Substitutions in an antibody against arsenate reductase

The target is arsenate reductase from Rhodanobacteraceae: MAEAAVLYGLAGTDACRKACAWLDRFGHAYRFVDTQRERPAPEALKAWAQAAGGWDALADRSGRAWKGLLPQRRNPESDPEWTLLIREHPGVLRQPLAVLADGTLLLGFTGGQYEKRFGKGRATA

The starting antibody Fv, with its heavy chain (HC) and light chain (LC) each numbered sequentially, is: VH: EVQLVQSGAEVKKPGDSLKISCKGSGYTFTSYLLGWVRQKPGKGLEWMGIINSGNSDTRYSPSSLGQVSISVDKSISTAYLQWSSLKASDTAMYYCAREGDYTEDSEMGDYYLYWGQGTLVTVSS VL: QSVLTQPPSVSAAPGQKVTISCSGSNSNIDLFGASWYQQLPETAPKLLIYESSKRASGIPDRFSGSKSGTSATLGITGLQTGDEADYYCGTLGDDPKTLVFGTGTKVTVL

All structures and effects here come from comparing computer predictions, and none is measured.

Per the model, HC Ser31Glu + LC Phe32Gln probably lowers affinity sharply. In the starting design, HC Ser31 in CDR-H1 grazes the target's Lys120, while LC Phe32 in CDR-L1 rests against target Lys18 and Ala21. The variant has no reliable pose. Polar glutamine may be a poor substitute for a ring on that helical surface, but either substitution could be responsible. The starting design remains the current lead.

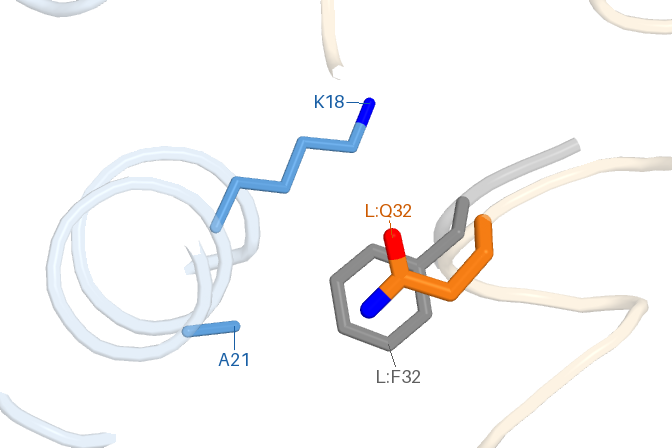
LC Phe32Gln beside target Lys18 and Ala21, with the old side chain gray, the new one orange and target residues blue. Here and below, any dashes link polar atoms that lie close in one sampled model; the text goes by what most predictions agree on, which may be fewer bonds.

The HC Asn55Gln + HC Glu99Gln variant should bind less tightly than the current lead. HC Asn55 in CDR-H2 only brushes target Gly121, whereas HC Glu99 in CDR-H3 lies against target Lys120 and forms a salt bridge with it. Glutamine keeps the shape of glutamate but removes its charge, a plausible cause, though the variant's placement is too uncertain to tell. Neither substitution is kept.

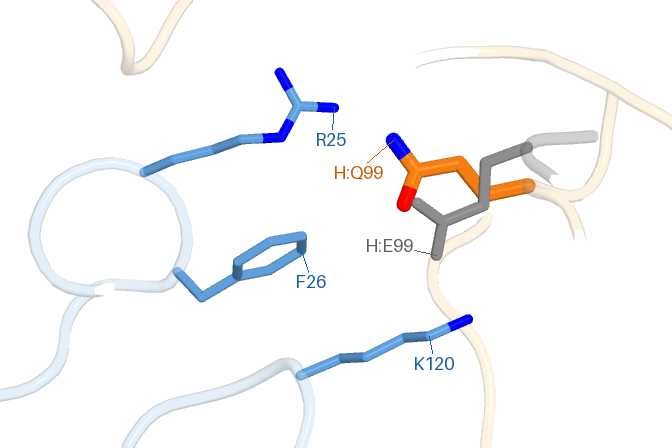
HC Glu99Gln with target Arg25, Phe26 and Lys120.

Predicted affinity following LC Lys97Asn + LC Leu99Phe turns out lower. Both positions are in CDR-L3, where LC Lys97 packs against target Arg25 and LC Leu99 just reaches it. Shortening one side chain and enlarging the other may spoil the fit around that arginine, but there is no dependable pose to confirm this. The lead stands.

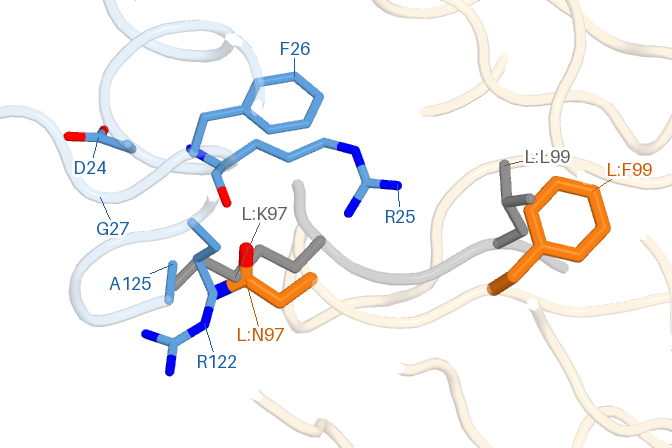
LC Lys97Asn + LC Leu99Phe with target residues including Asp24, Arg25 and Phe26.

Grafting LC Asp30Gly onto the current lead improves its predicted grip. The aspartate, in CDR-L1, has no consistent contact with the target, and the glycine comes only lightly against target Asp14. So small a contact hardly explains the gain. Removing a negative charge near Asp14, or letting the loop bend more freely, might. This variant becomes the current lead.

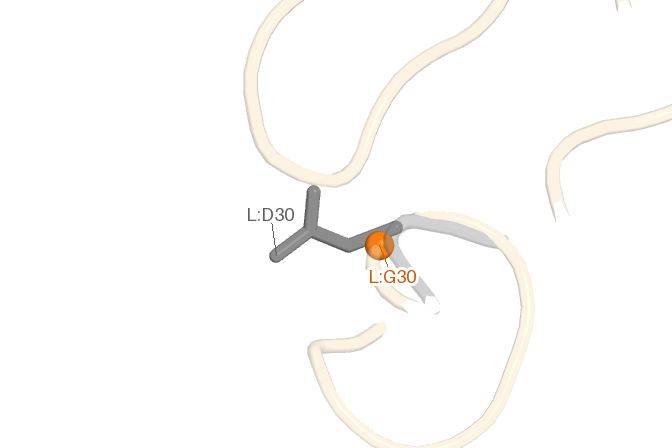
LC Asp30Gly, with no target residue near enough to be drawn.

In the modelled complex, the HC Ser31Ala + LC Gly30Thr variant binds about as favorably as the current lead. The backbone hydrogen bond that HC Ser31 now makes to target Lys120 gives way to faint contact with Lys120 and Arg122. LC Thr30 loses the touch on target Asp14, and HC Met108 no longer packs against target Phe109. These contacts seem dispensable, unless opposing effects cancel. The lead is unchanged.

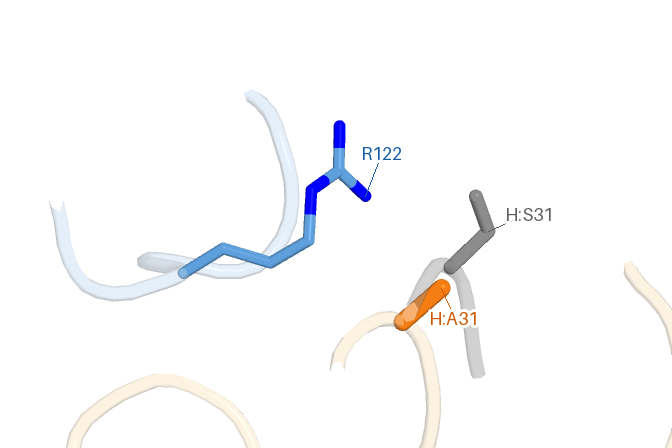
HC Ser31Ala with target Arg122.

Per the model, LC Ser27Ala + LC Leu92Lys probably weakens binding greatly. LC Ser27 in CDR-L1 is only marginally in contact with target Arg17, but LC Leu92 in CDR-L3 sits against target Arg25. Lysine would put a positive charge beside that arginine in place of a hydrophobic side chain. This is a suspicion only, since the model cannot place the variant with confidence. The pair is dropped.

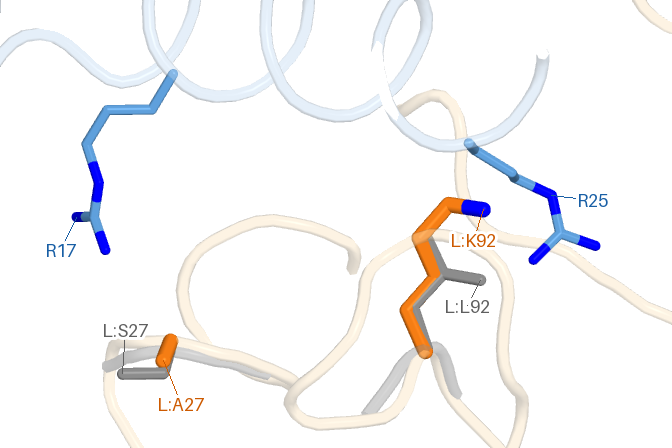
LC Leu92Lys + LC Ser27Ala laid onto the earlier design's pose, with target Arg17 and Arg25.

The HC Asp57Asn + HC Glu99Tyr variant should bind far less tightly than the current lead. HC Asp57 in CDR-H2 has no lasting target contact, while tyrosine at HC 99 replaces the salt-bridge partner of target Lys120 with a bulky neutral ring. Again no trustworthy pose emerges, and the lead stays. Both variants lacking HC Glu99 fare worse, suggesting that its charge matters, although each carries a second substitution.

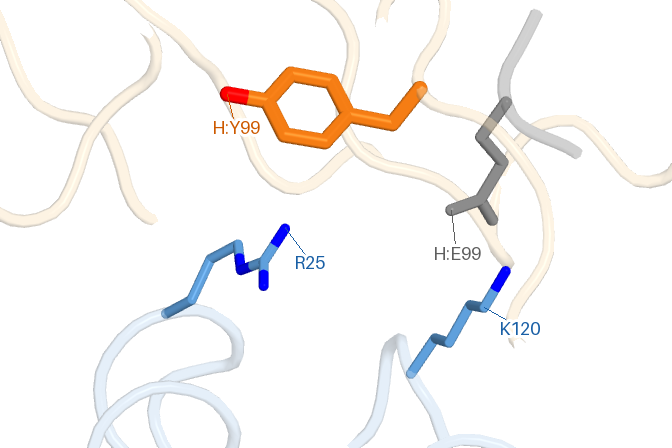
HC Glu99Tyr with target Arg25 and Lys120.

Predicted affinity following HC Tyr102Phe + LC Leu92Asp turns out much lower. HC Tyr102 in CDR-H3 nestles against target Gly111, Glu115 and Lys120, and phenylalanine removes only its hydroxyl. Aspartate at LC 92 could in principle pair with target Arg25, yet the variant finds no convincing pose and is discarded. With both charges now tried there, leucine's nonpolar packing may be what counts, though neither was tested alone.

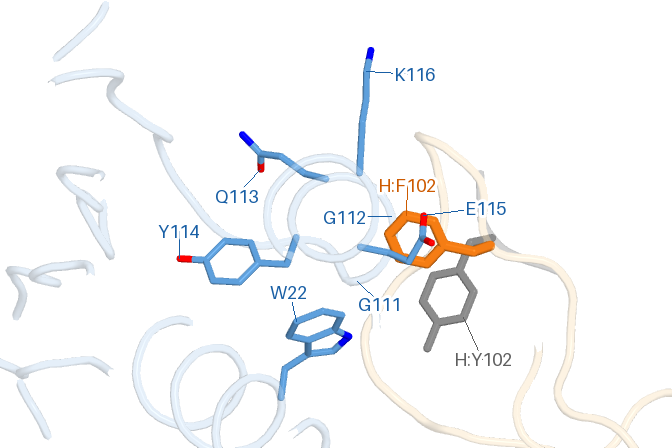
HC Tyr102Phe laid onto the earlier design's pose, with target residues including Trp22, Gly111 and Glu115.

Grafting LC Phe32Trp onto the current lead loosens its predicted grip. Phenylalanine packs against target Ala21 in this lead, and tryptophan reaches Lys18 as well. However, HC Glu99 stops packing against target Lys120, and HC Met108 against target Phe109. The larger ring may nudge the antibody out of position, gaining locally at the expense of CDR-H3. Phenylalanine stays.

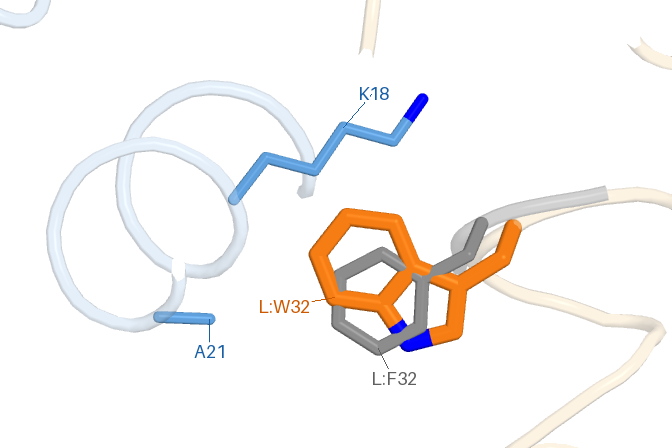
LC Phe32Trp with target Lys18 and Ala21.

In the modelled complex, the HC Tyr32Asn + HC Thr103Asp variant binds more favorably than the current lead. In CDR-H1, HC Tyr32 only skims target Lys120, whereas the smaller asparagine hydrogen-bonds to it. HC 103 in CDR-H3 stays in slight contact with target Gly112. HC Leu33 gains packing against target Arg25, and HC Tyr102 against Trp22, although HC Asn52 loses its bond to the Lys120 backbone and HC Arg98 comes close to that like-charged lysine. The asparagine's bond is an appealing explanation, but the credit belongs to the pair, and both are carried forward.

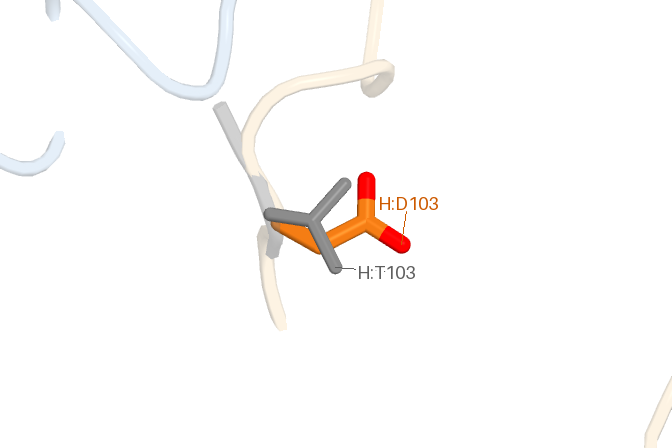
HC Thr103Asp, with no target residue within drawing range.

Per the model, HC Leu33Trp + HC Tyr102Phe probably boosts affinity. HC Leu33 in CDR-H1 lies against target Arg25 and Phe26. Tryptophan keeps the Phe26 contact and, having a ring NH that leucine lacks, hydrogen-bonds to the backbone of target Lys120. HC Phe102 preserves the tyrosine's packing with target Trp22, Phe26, Gly111, Glu115 and Lys120. HC Arg59 gains a hydrogen bond to the target Asp24 backbone, and the backbones of HC Met108 and HC Gly109 bond to target Arg25, which loses its bond to LC Pro96.

Both substitutions join the lead, their separate contributions unknown. Since phenylalanine is tolerated here, LC Leu92Asp becomes the likelier cause of the earlier loss with HC Tyr102Phe.

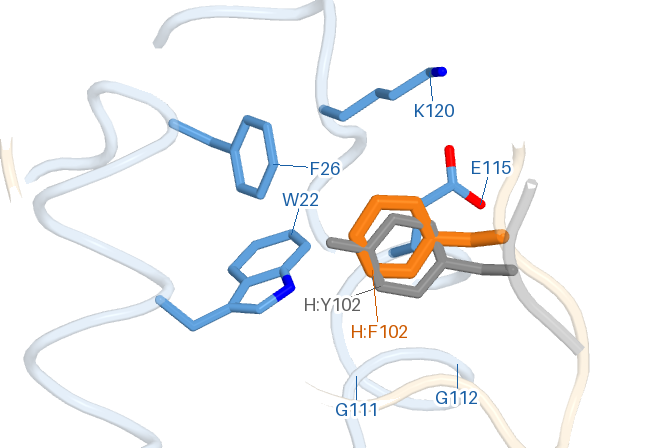
HC Tyr102Phe with target Trp22, Phe26, Gly111, Gly112, Glu115 and Lys120.

The HC Ser106Gly variant should bind less tightly than the current lead. This CDR-H3 position makes backbone-to-backbone hydrogen bonds with target Gly111 and Gly112 before and after. Elsewhere, HC Ser31 gains a backbone bond to target Gly121, while HC Met108 loses its bond to target Arg25. Glycine may make the loop too flexible to hold its binding shape, so serine is retained.

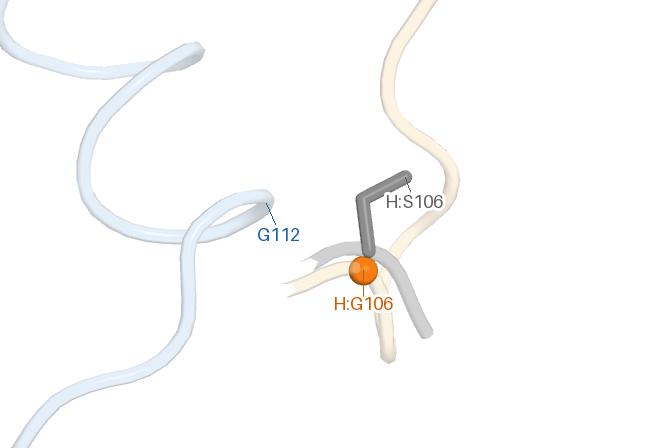
HC Ser106Gly with target Gly112.

Predicted affinity following LC Leu31Asn + LC Leu99Asp turns out lower. LC Leu31 in CDR-L1 spans target Asp14, Arg17 and Lys18, while asparagine engages only Arg17, by packing and a hydrogen bond. LC Asp99 turns a glancing contact with target Arg25 into a salt bridge. Yet HC Met108 and HC Gly109 lose their bonds to Arg25, HC Ser106 loses its bond to target Gly112, and HC Asp101 approaches the like-charged target Glu115. The new polar contacts, and small gains in CDR-H1, apparently do not repay these losses. The lead holds.

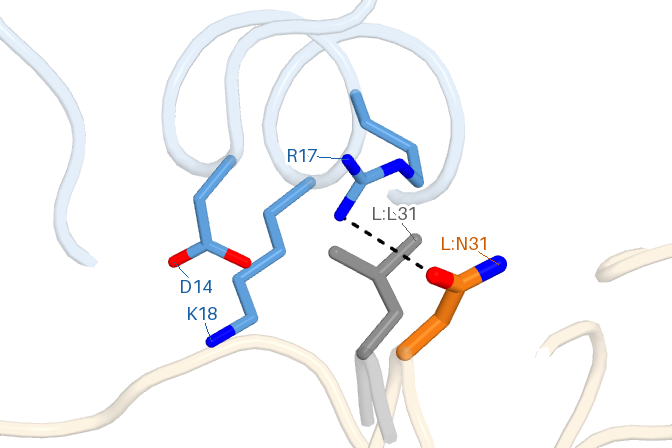
LC Leu31Asn with target Asp14, Arg17 and Lys18.

Grafting HC Gly100Tyr onto the current lead weakens its predicted hold. This CDR-H3 position keeps its backbone hydrogen bond to target Lys120, and the ring adds no contact. HC Ser31 again bonds to target Gly121, but HC Met108 loses both its packing against target Ala21 and its bond to Arg25. The loop may need glycine's small size or backbone freedom here, and glycine stays.

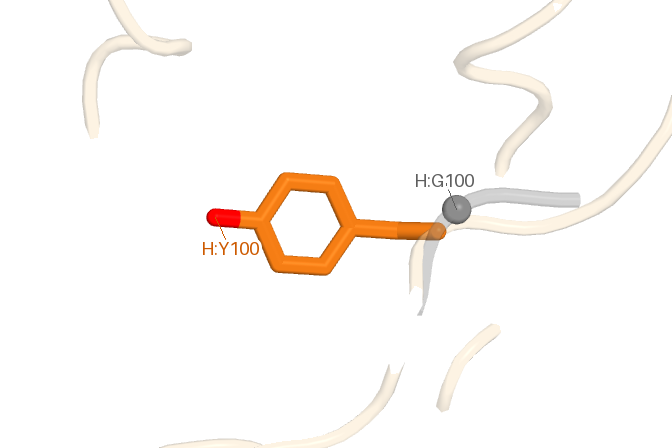
HC Gly100Tyr, with no target residue close enough to appear.

In the modelled complex, the HC Arg59Gly + HC Gly109Asp variant binds much less favorably than the current lead. Glycine at HC 59 in CDR-H2 gives up the arginine's hydrogen bonds to the backbone of target Asp24 and Arg25. HC Asp109 in CDR-H3 keeps the backbone bond to Arg25, packs against target Phe26 and Lys120 and forms a salt bridge with that lysine, but sits near the like-charged target Glu115. Meanwhile HC Asn32 and HC Asp101 lose their hydrogen bond and salt bridge to Lys120. The new aspartate seems to displace existing partners, and some added packing by HC Phe102 and LC Pro96 does not appear to compensate. Neither substitution is adopted.

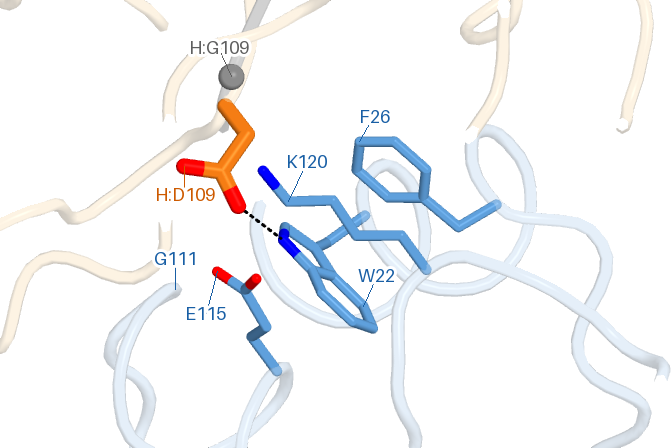
HC Gly109Asp with target Trp22, Phe26, Gly111, Glu115 and Lys120.

The best design overall carries HC Tyr32Asn + HC Leu33Trp + HC Tyr102Phe + HC Thr103Asp + LC Asp30Gly. It has a confidently modelled interface and is predicted to bind far better than the starting antibody: VH: EVQLVQSGAEVKKPGDSLKISCKGSGYTFTSNWLGWVRQKPGKGLEWMGIINSGNSDTRYSPSSLGQVSISVDKSISTAYLQWSSLKASDTAMYYCAREGDFDEDSEMGDYYLYWGQGTLVTVSS VL: QSVLTQPPSVSAAPGQKVTISCSGSNSNIGLFGASWYQQLPETAPKLLIYESSKRASGIPDRFSGSKSGTSATLGITGLQTGDEADYYCGTLGDDPKTLVFGTGTKVTVL

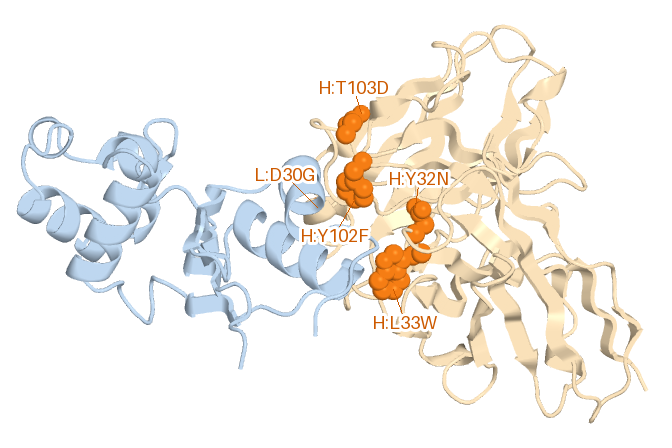
The whole final complex, with the target pale blue, the antibody pale orange and side chains that differ from the start as orange spheres.

The predictions favor a binder that surrounds the target's loop residue Lys120 with acidic and hydrogen-bonding partners, here HC Glu99, HC Asp101 and HC Asn32. They favor aromatic rings at HC 33 and HC 102 against target Phe26, with the second also reaching Trp22. Along the target surface from Asp14 to Arg25, they favor hydrophobic side chains of moderate size, such as LC Leu31, LC Phe32, LC Leu92 and HC Met108, even beside charged residues. The best model also has HC Arg59 bonded to the backbone of target Asp24 and Arg25, and the CDR-H3 backbone bonded to target Arg25, Gly111 and Gly112.

The predictions disfavor aspartate at LC 30, extra bulk at LC 32 or HC 100, and glycine at HC 106. Less certainly, because the evidence comes from paired substitutions, they argue against neutralizing HC Glu99, putting either charge at LC 92, and adding salt bridges at the cost of the bonds already holding target Arg25 and Lys120.